# Mutating a Minibinder Against a MobB Domain Protein

The target was a molybdopterin-guanine dinucleotide biosynthesis protein B (MobB) domain-containing protein from a Bacteroidota bacterium.

Target sequence: MKKAPKTIIISGTTRNVGKTTFACQLIEKYKSEGVTAIKISPHFHNLNSDADIIFSNNDFIIIKEHNFDGNKDSSRMLNAGAKEVFFIMTKDENLDEIVNYLFNIIDINTRIIIESAAIRRYIEPVFFYLLYNDEYSNIKHQNIDLDKFVDLRINSKDIL

Starting binder: MKKKKAKKLAKKLEALAVEAFKKADEYIAENDGKPVNFLKQFRAGGGDKVTILLLITGVFKAAKDNPKLDKLADEAEDVFKEWVRAKKELQ

Here is the predicted structure of the unmutated complex.
């Protein structure tokens, strides 16, 4: 497991629980020191022809986000002041390989904000957050092994 | 609409944070814990609410990581409850 002493990982109990909003608040706070933001999605989407694909194989795709004008979560992270934003489409089983690749091109000791739960299996961050709402108050079943690592649980009602 | 109420609530949160982070630093020192300097970090952040949340998280983590510091979480709990209330009222 790689130690990432300035990395904050944000997870959620369900979709649209405020993970990106909280990530953007952290990005804004840390933007003067230079923030790398990373969003990891299990869903594979068709890409625009002008997408900046940093790495792609049969199993996963790593994209560097450049578009400030979209409503996409990665565009919101750029607008919050992130120095660079990566969007990664992958199944959880590929995350070990992805972590190894990413930290050959990103300094693991810099300020990093990651929206993902499963990456906690491969990275030891400074903080691991779980956002929840009243309908879905518990960590997802597939991530129950990570529940013990949560440093603070925040109700989505309380996020700015 | 309640700008006066929001200002009063923010001052209350700041006062609670100062007291809690000072007590947290003192409790760590009294129990041979690794110094974190919560109060110094809070003052450097200028009362910013995101800073307060990050420091609260740090207090809870310190309590979890060291059995001698298990009561440290008590210092953070009131600040977290007030942070939640302030966040709700200031939005």
């Amino acid at each position: 497991m790689k130690k990432a002493p300035k990395t904050i990982i944000i997870s959620g109990t369900t979709r649209n629980v405020g993970k990106t909003t909280f990530a953007c608040q952290l990005i804004e706070k840390y933007k003067s020191e230079g923030v790398t933001a990373i969003k990891i999605s299990p869903h594979f989407h068709n890409l625009n022809s002008d997408a900046d694909i940093i790495f792609s194989n049969n199993d996963f795709i790593i994209i560097k986000e450049h578009n400030f004008d979209g409503n996409k979560d990665s565009s919101r992270m750029l607008n919050a002041g992130a120095k660079e934003v990566f969007f990664i489409m992958t199944k959880d089983e590929n995350l070990d390989e992805i972590v190894n690749y990413l930290f050959n091109i990103i300094d693991i000791n810099t300020r990093i904000i990651i929206e993902s739960a499963a990456i906690r299996r491969y990275i030891e961050p400074v903080f691991f957050y779980l956002l929840y709402n009243d309908e879905y108050s518990n960590i997802k079943h597939q991530n129950i092994d990570l529940d013990k690592f949560v440093d603070l649980r925040i109700n989505s009602k309380d996020i700015l | 609409m309640k700008k006066k109420k929001a200002k009063k609530l923010a001052k209350k949160l700041e006062a609670l944070a100062v007291e809690a982070f000072k007590k947290a630093d003192e409790y760590i020192a009294e129990n041979d814990g690794k110094p974190v300097n919560f109060l110094k970090q809070f003052r450097a952040g200028g009362g910013d609410k995101v800073t307060i949340l990050l420091l609260i998280t740090g207090v809870f983590k310190a309590a979890k990581d060291n059995p001698k510091l298990d009561k440290l979480a008590d210092e953070a709990e009131d600040v977290f409850k007030e942070w939640v209330r302030a966040k709700k009222e200031l939005q």

None of these binders was made or tested; all structures and binding effects are computed predictions.

## Round 1

The predicted effect of Val50Ala/Leu54Ile/Val84Thr/Lys87Glu on binding was strongly detrimental, and no reliable complex emerged. Binder Val50 had rested against target Lys29, and Leu54 against target Leu26, Lys29, Tyr30 and Phe127. Binder Val84 and Lys87 had both touched target Asp158, which a glutamate might repel. The starting binder remained the working design.

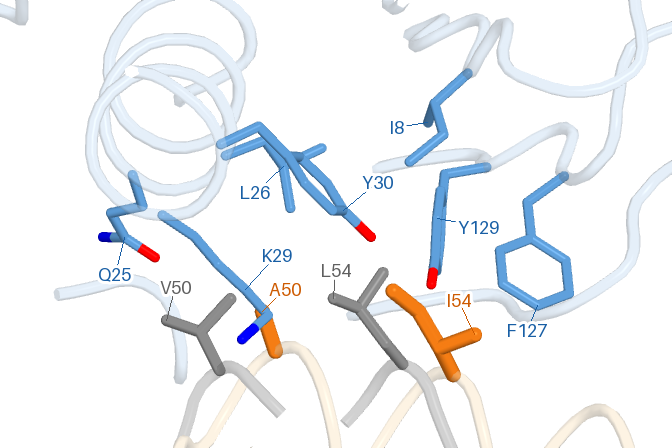
Leu54Ile and Val50Ala overlaid on the earlier pose near target Leu26, Lys29 and Phe127, with old side chains gray, new ones orange and target residues blue. Only one of the repeated predictions is pictured each time, with dashes for its possible hydrogen bonds; only those that persist from model to model count as bonds in the text.

## Round 2

The Val50Leu/Ile52Thr/Phe60His/Lys88Arg variant, modelled with the target, was seemingly a stronger binder and became the working design. The longer Leu50 kept target Lys29 and also reached Gln25. Arg88, unlike the lysine before it, hydrogen-bonded to the target's Lys157 backbone and lay against Leu160. His60 largely gave up the phenylalanine's contact with target Leu152, and position 52 stayed off the interface.

Elsewhere, binder Lys61 gained hydrogen bonds to the backbone of target Pro125 and Val126, Lys81 met target Asp158, and Lys64 lost its bond to the target's Val150 backbone. No single mutation could be credited.

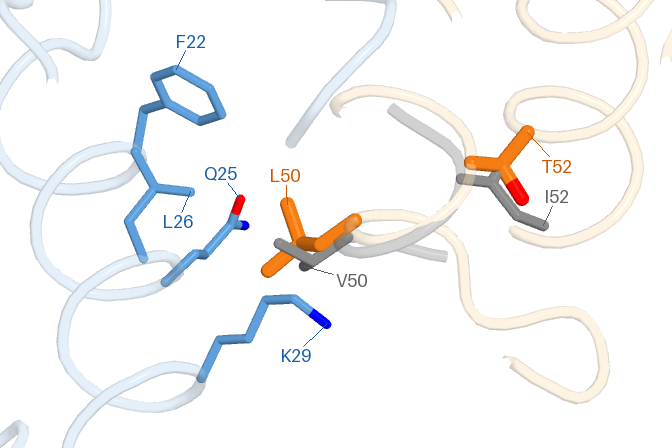
Val50Leu and Ile52Thr, shown with target Phe22, Gln25, Leu26 and Lys29.

## Round 3

Asp48Tyr/Thr51Pro appeared, in the prediction, to impair binding severely and was dropped. Both original residues had held target Lys29, Asp48 by a salt bridge and Thr51 by a hydrogen bond. Tyrosine lacks the charge and proline the hydroxyl, and proline may also have disturbed the binder's third helix. The variant could not be placed with confidence.

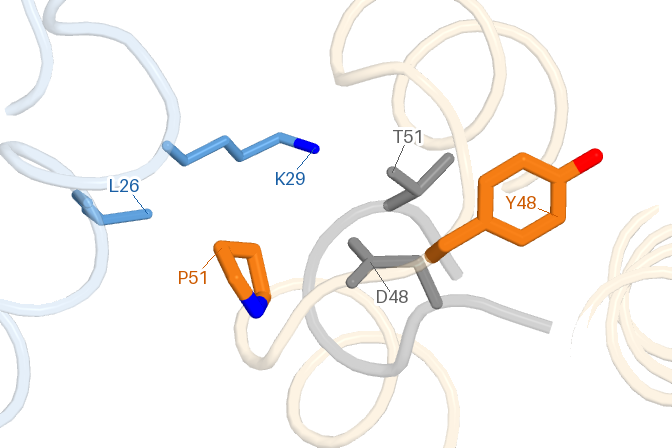
Asp48Tyr and Thr51Pro near target Leu26 and Lys29.

## Round 4

With Leu54Trp/Lys81Ser, the binder's predicted hold loosened drastically, leaving no dependable pose, and the pair was rejected. Leu54 had nestled among target Leu26, Lys29, Phe127 and Tyr129, a site that may be particular about side-chain shape. Serine was probably too short to preserve Lys81's contact with target Asp158.

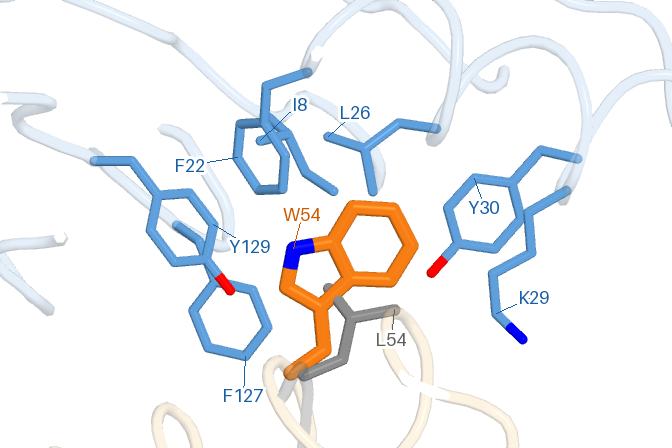
Leu54Trp overlaid on the earlier pose, among target Leu26, Lys29, Phe127 and Tyr129.

## Round 5

The computed effect of Glu77Tyr/Arg85Lys was favorable, and this variant became the working design. Glu77 had only grazed target Leu152 and Arg153, whereas Tyr77 settled against Leu152. Binder Phe80 also gained contact with target Ile159. Two salt bridges disappeared, from binder position 85 to target Asp158 and from binder Lys61 to target Asp151. The added nonpolar contact plausibly outweighed them.

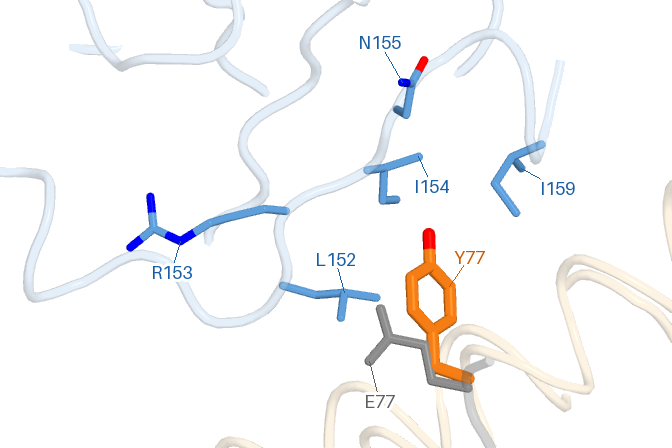
Glu77Tyr beside target Leu152, Arg153 and Ile154.

## Round 6

In the modelled complex, Asp48Ala/Leu53Met/Gly58Asn/Tyr77Arg was seemingly a far weaker binder, with no trustworthy placement, and was discarded. Alanine could not form Asp48's salt bridge to target Lys29, and arginine put a charge where Tyr77 had covered target Leu152. Leu53 had sat against target Phe22 and Ile154, while Gly58 had skimmed target Phe127, perhaps leaving little room for asparagine.

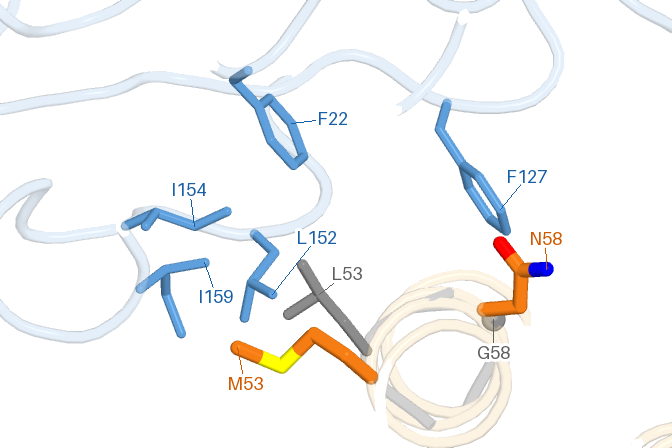
Leu53Met and Gly58Asn overlaid on the earlier pose, near target Phe22, Phe127 and Ile154.

## Round 7

Asp25Lys/Phe80Tyr was predicted to impair binding greatly and was not kept. Binder position 25 made no steady contact with either side chain, and Tyr80 touched target Ile159 as phenylalanine had. Binder Asp48 lost its salt bridge to target Lys29, and Lys49 its hydrogen bond to the target's Ile159 backbone, although Leu50, Leu53 and His60 gained contacts. These shifts did not readily explain so large a decline.

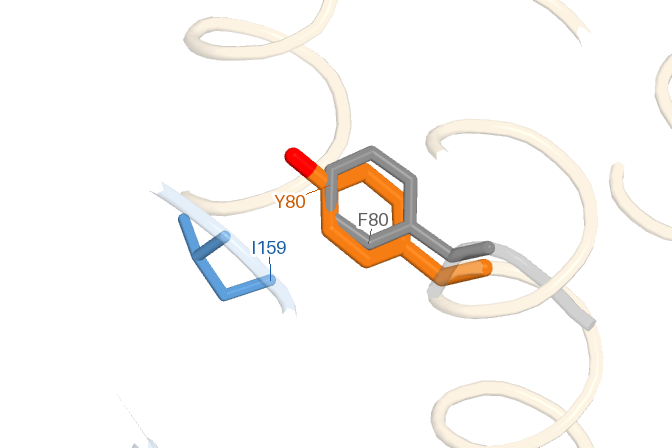
Phe80Tyr next to target Ile159.

## Round 8

With Leu50Ile/Thr51Ser/Asp70Lys/Tyr77Phe, the modelled hold on the target loosened, so the working design stood. Ile50 still touched target Gln25 and Lys29, Ser51 still hydrogen-bonded to Lys29, and position 70 stayed clear. Phe77 kept target Leu152 and added Ile154. However, binder Asp48 lost its salt bridge and Thr57 its contact with target Asp151, suggesting that even conservative mutations could shift their neighbors.

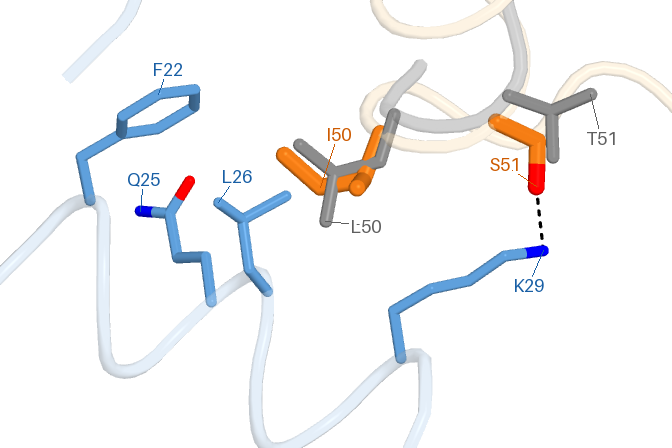
Leu50Ile and Thr51Ser beside target Gln25 and Lys29.

## Round 9

The expected effect of Leu54Phe/Thr57Leu/Tyr77Phe/Arg88Phe was highly detrimental; the variant found no convincing pose and was abandoned. Thr57 had fitted among target Phe127, Tyr129, Asp151 and Leu152 while hydrogen-bonding to Tyr129. Leucine could not supply that bond, nor could phenylalanine supply Arg88's bond to the target's Lys157 backbone. Phe54 may also have fitted poorly between target Leu26 and Phe127.

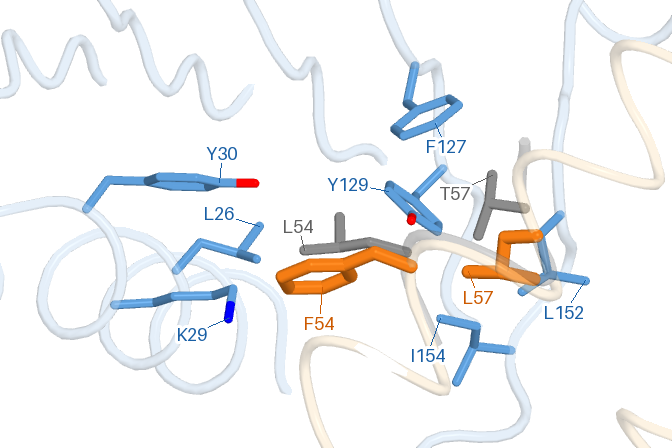
Leu54Phe and Thr57Leu overlaid on the earlier pose, near target Leu26, Phe127, Tyr129 and Leu152.

## Round 10

As modelled, Gly45Ser/Lys49Gln was seemingly no different as a binder, and the working design was retained. Position 45 stayed off the interface. Gln49 only brushed target Ile159, whose backbone Lys49 had hydrogen-bonded. Binder Leu50 gained target Leu26, while Asp48 lost its salt bridge to target Lys29, so losing that bridge was not always costly.

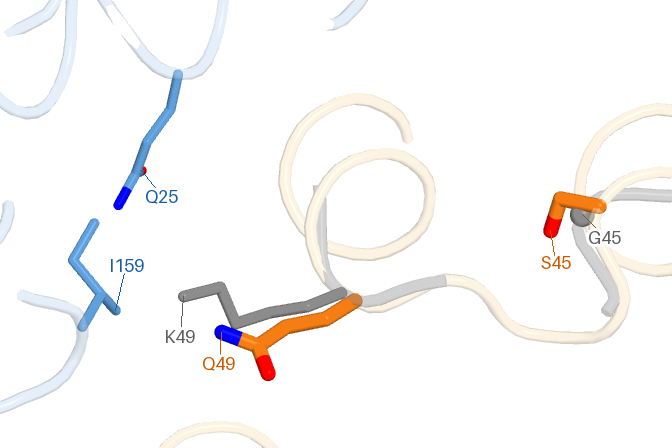
Lys49Gln and Gly45Ser, shown with target Gln25 and Ile159.

## Round 11

Leu54Ile/Tyr77Phe/Lys81Leu/Arg88Gly appeared, by computation, to impair binding sharply and was set aside. Ile54, which branches closer to the backbone, kept target Lys29 and Phe127 but traded Leu26 for Tyr30. Phe77 still met target Leu152. Leu81 touched target Asp158 without the lysine's salt bridge, Gly88 lost the bond to the target's Lys157 backbone, and binder Lys49 let go of target Ile159. Weaker anchoring of the target's C-terminal end may have contributed.

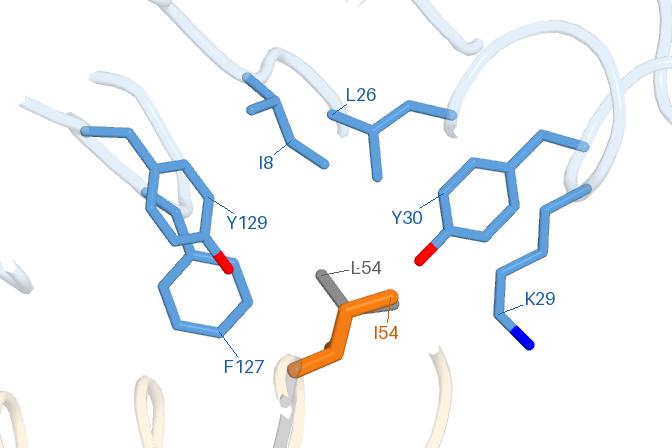
Leu54Ile among target Leu26, Lys29, Tyr30 and Phe127.

## Round 12

With Lys34Ile/Lys49Gln, the predicted hold was essentially unchanged, and neither mutation was adopted. Binder loop position 34 made no steady contact before or after. Gln49 again gave up the hydrogen bond to the target's Ile159 backbone, but binder Arg88 picked one up there, possibly compensating.

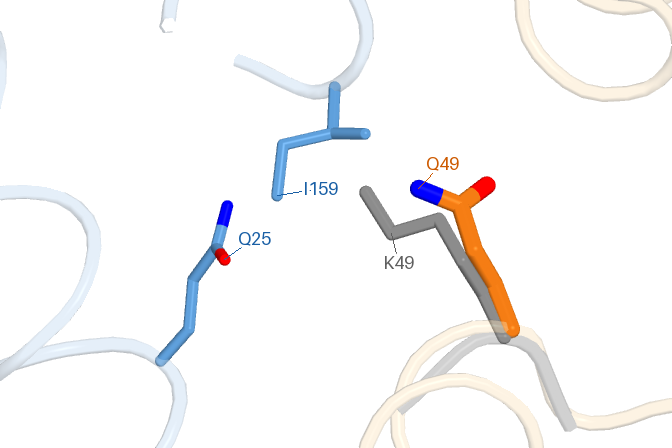
Lys49Gln near target Gln25 and Ile159.

## Round 13

The modelled effect of Asp48Asn/Lys49Pro/Leu50Tyr/Phe80Ile was severely detrimental, with no credible complex, and the set was rejected. Asparagine removed the charge facing target Lys29, and tyrosine added bulk where Leu50 had met target Gln25 and Lys29. Proline could not donate Lys49's hydrogen bond to target Ile159, and isoleucine shortened Phe80's reach toward that same residue. Their separate contributions were unknown.

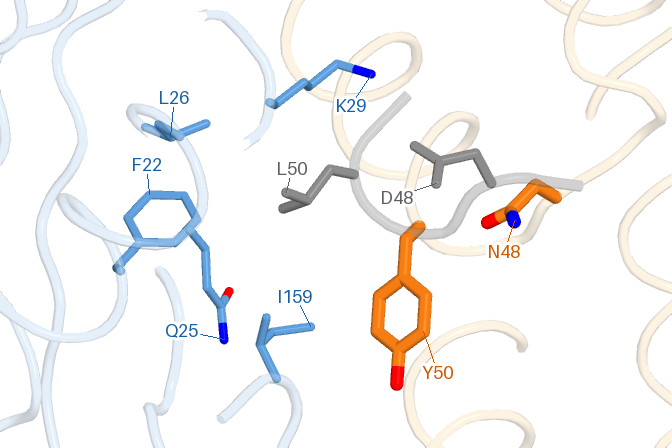
Leu50Tyr and Asp48Asn overlaid on the earlier pose, near target Gln25, Leu26 and Lys29.

## Round 14

The Lys49Gln/Asp70Gln variant was predicted to bind about as well as the working design, which stayed in place. Neither glutamine contacted the target steadily, so the bond to target Ile159 was lost. Binder Leu50 gained contact with target Leu26, and Lys61 with target Val126.

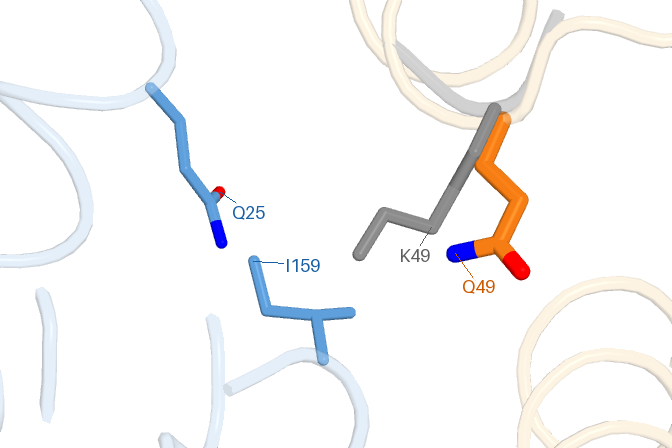
Lys49Gln, shown with target Gln25 and Ile159.

## Round 15

Gln41Glu/Lys49Gln appeared to have no appreciable effect on computed binding and was not carried forward. Position 41 stayed clear of the target, and Gln49 hardly reached target Ile159. No contacts were gained elsewhere, which suggested that Lys49's hydrogen bond was dispensable.

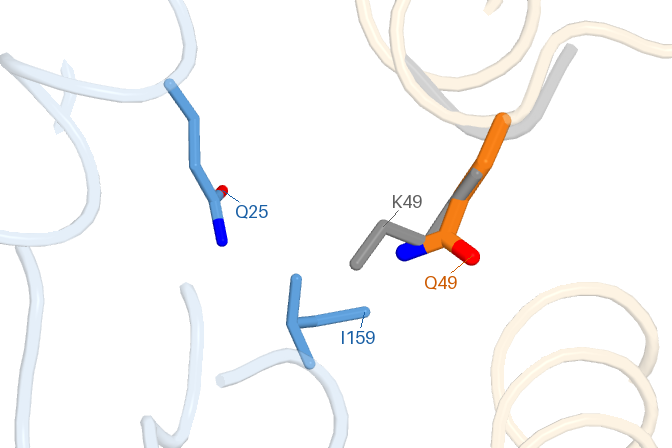
Lys49Gln alongside target Gln25 and Ile159.

## What the Predictions Favored

The best design came from round 5 and carried Val50Leu/Ile52Thr/Phe60His/Glu77Tyr/Arg85Lys/Lys88Arg. Its interface was modelled with confidence, and it was predicted to bind far better than the starting binder.

Final binder: MKKKKAKKLAKKLEALAVEAFKKADEYIAENDGKPVNFLKQFRAGGGDKLTTLLLITGVHKAAKDNPKLDKLADEAYDVFKEWVKAKRELQ

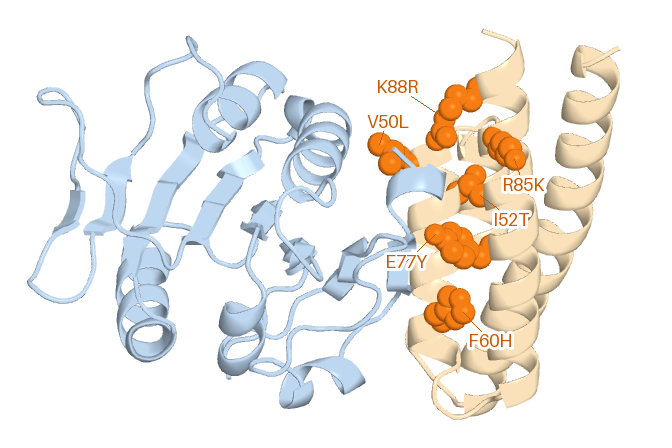
The whole final complex, with the target pale blue, the binder pale orange and side chains that differ from the start as orange spheres.

On the binder's third helix, the predictions favored leucines at 50, 53 and 54, covering target Phe22, Gln25, Leu26, Lys29, Phe127 and Ile154. Polar partners surrounded this nonpolar core: binder Asp48 and Thr51 for target Lys29, Thr57 for target Tyr129, and Lys61 for the target backbone at Pro125 and Val126.

On the fourth helix, they favored aromatic rings, Tyr77 against target Leu152 and Phe80 against target Ile159. Long basic side chains served the target's C-terminal end, Lys81 pairing with Asp158 and Arg88 with the Lys157 backbone.

Binder position 49 tolerated glutamine. The predictions argued against replacing Leu54, Asp48 or Phe80, putting proline in the third helix, or stripping the basic residues from 81 and 88. Every such variant fared far worse, though each carried several mutations, so these cautions remain inferences.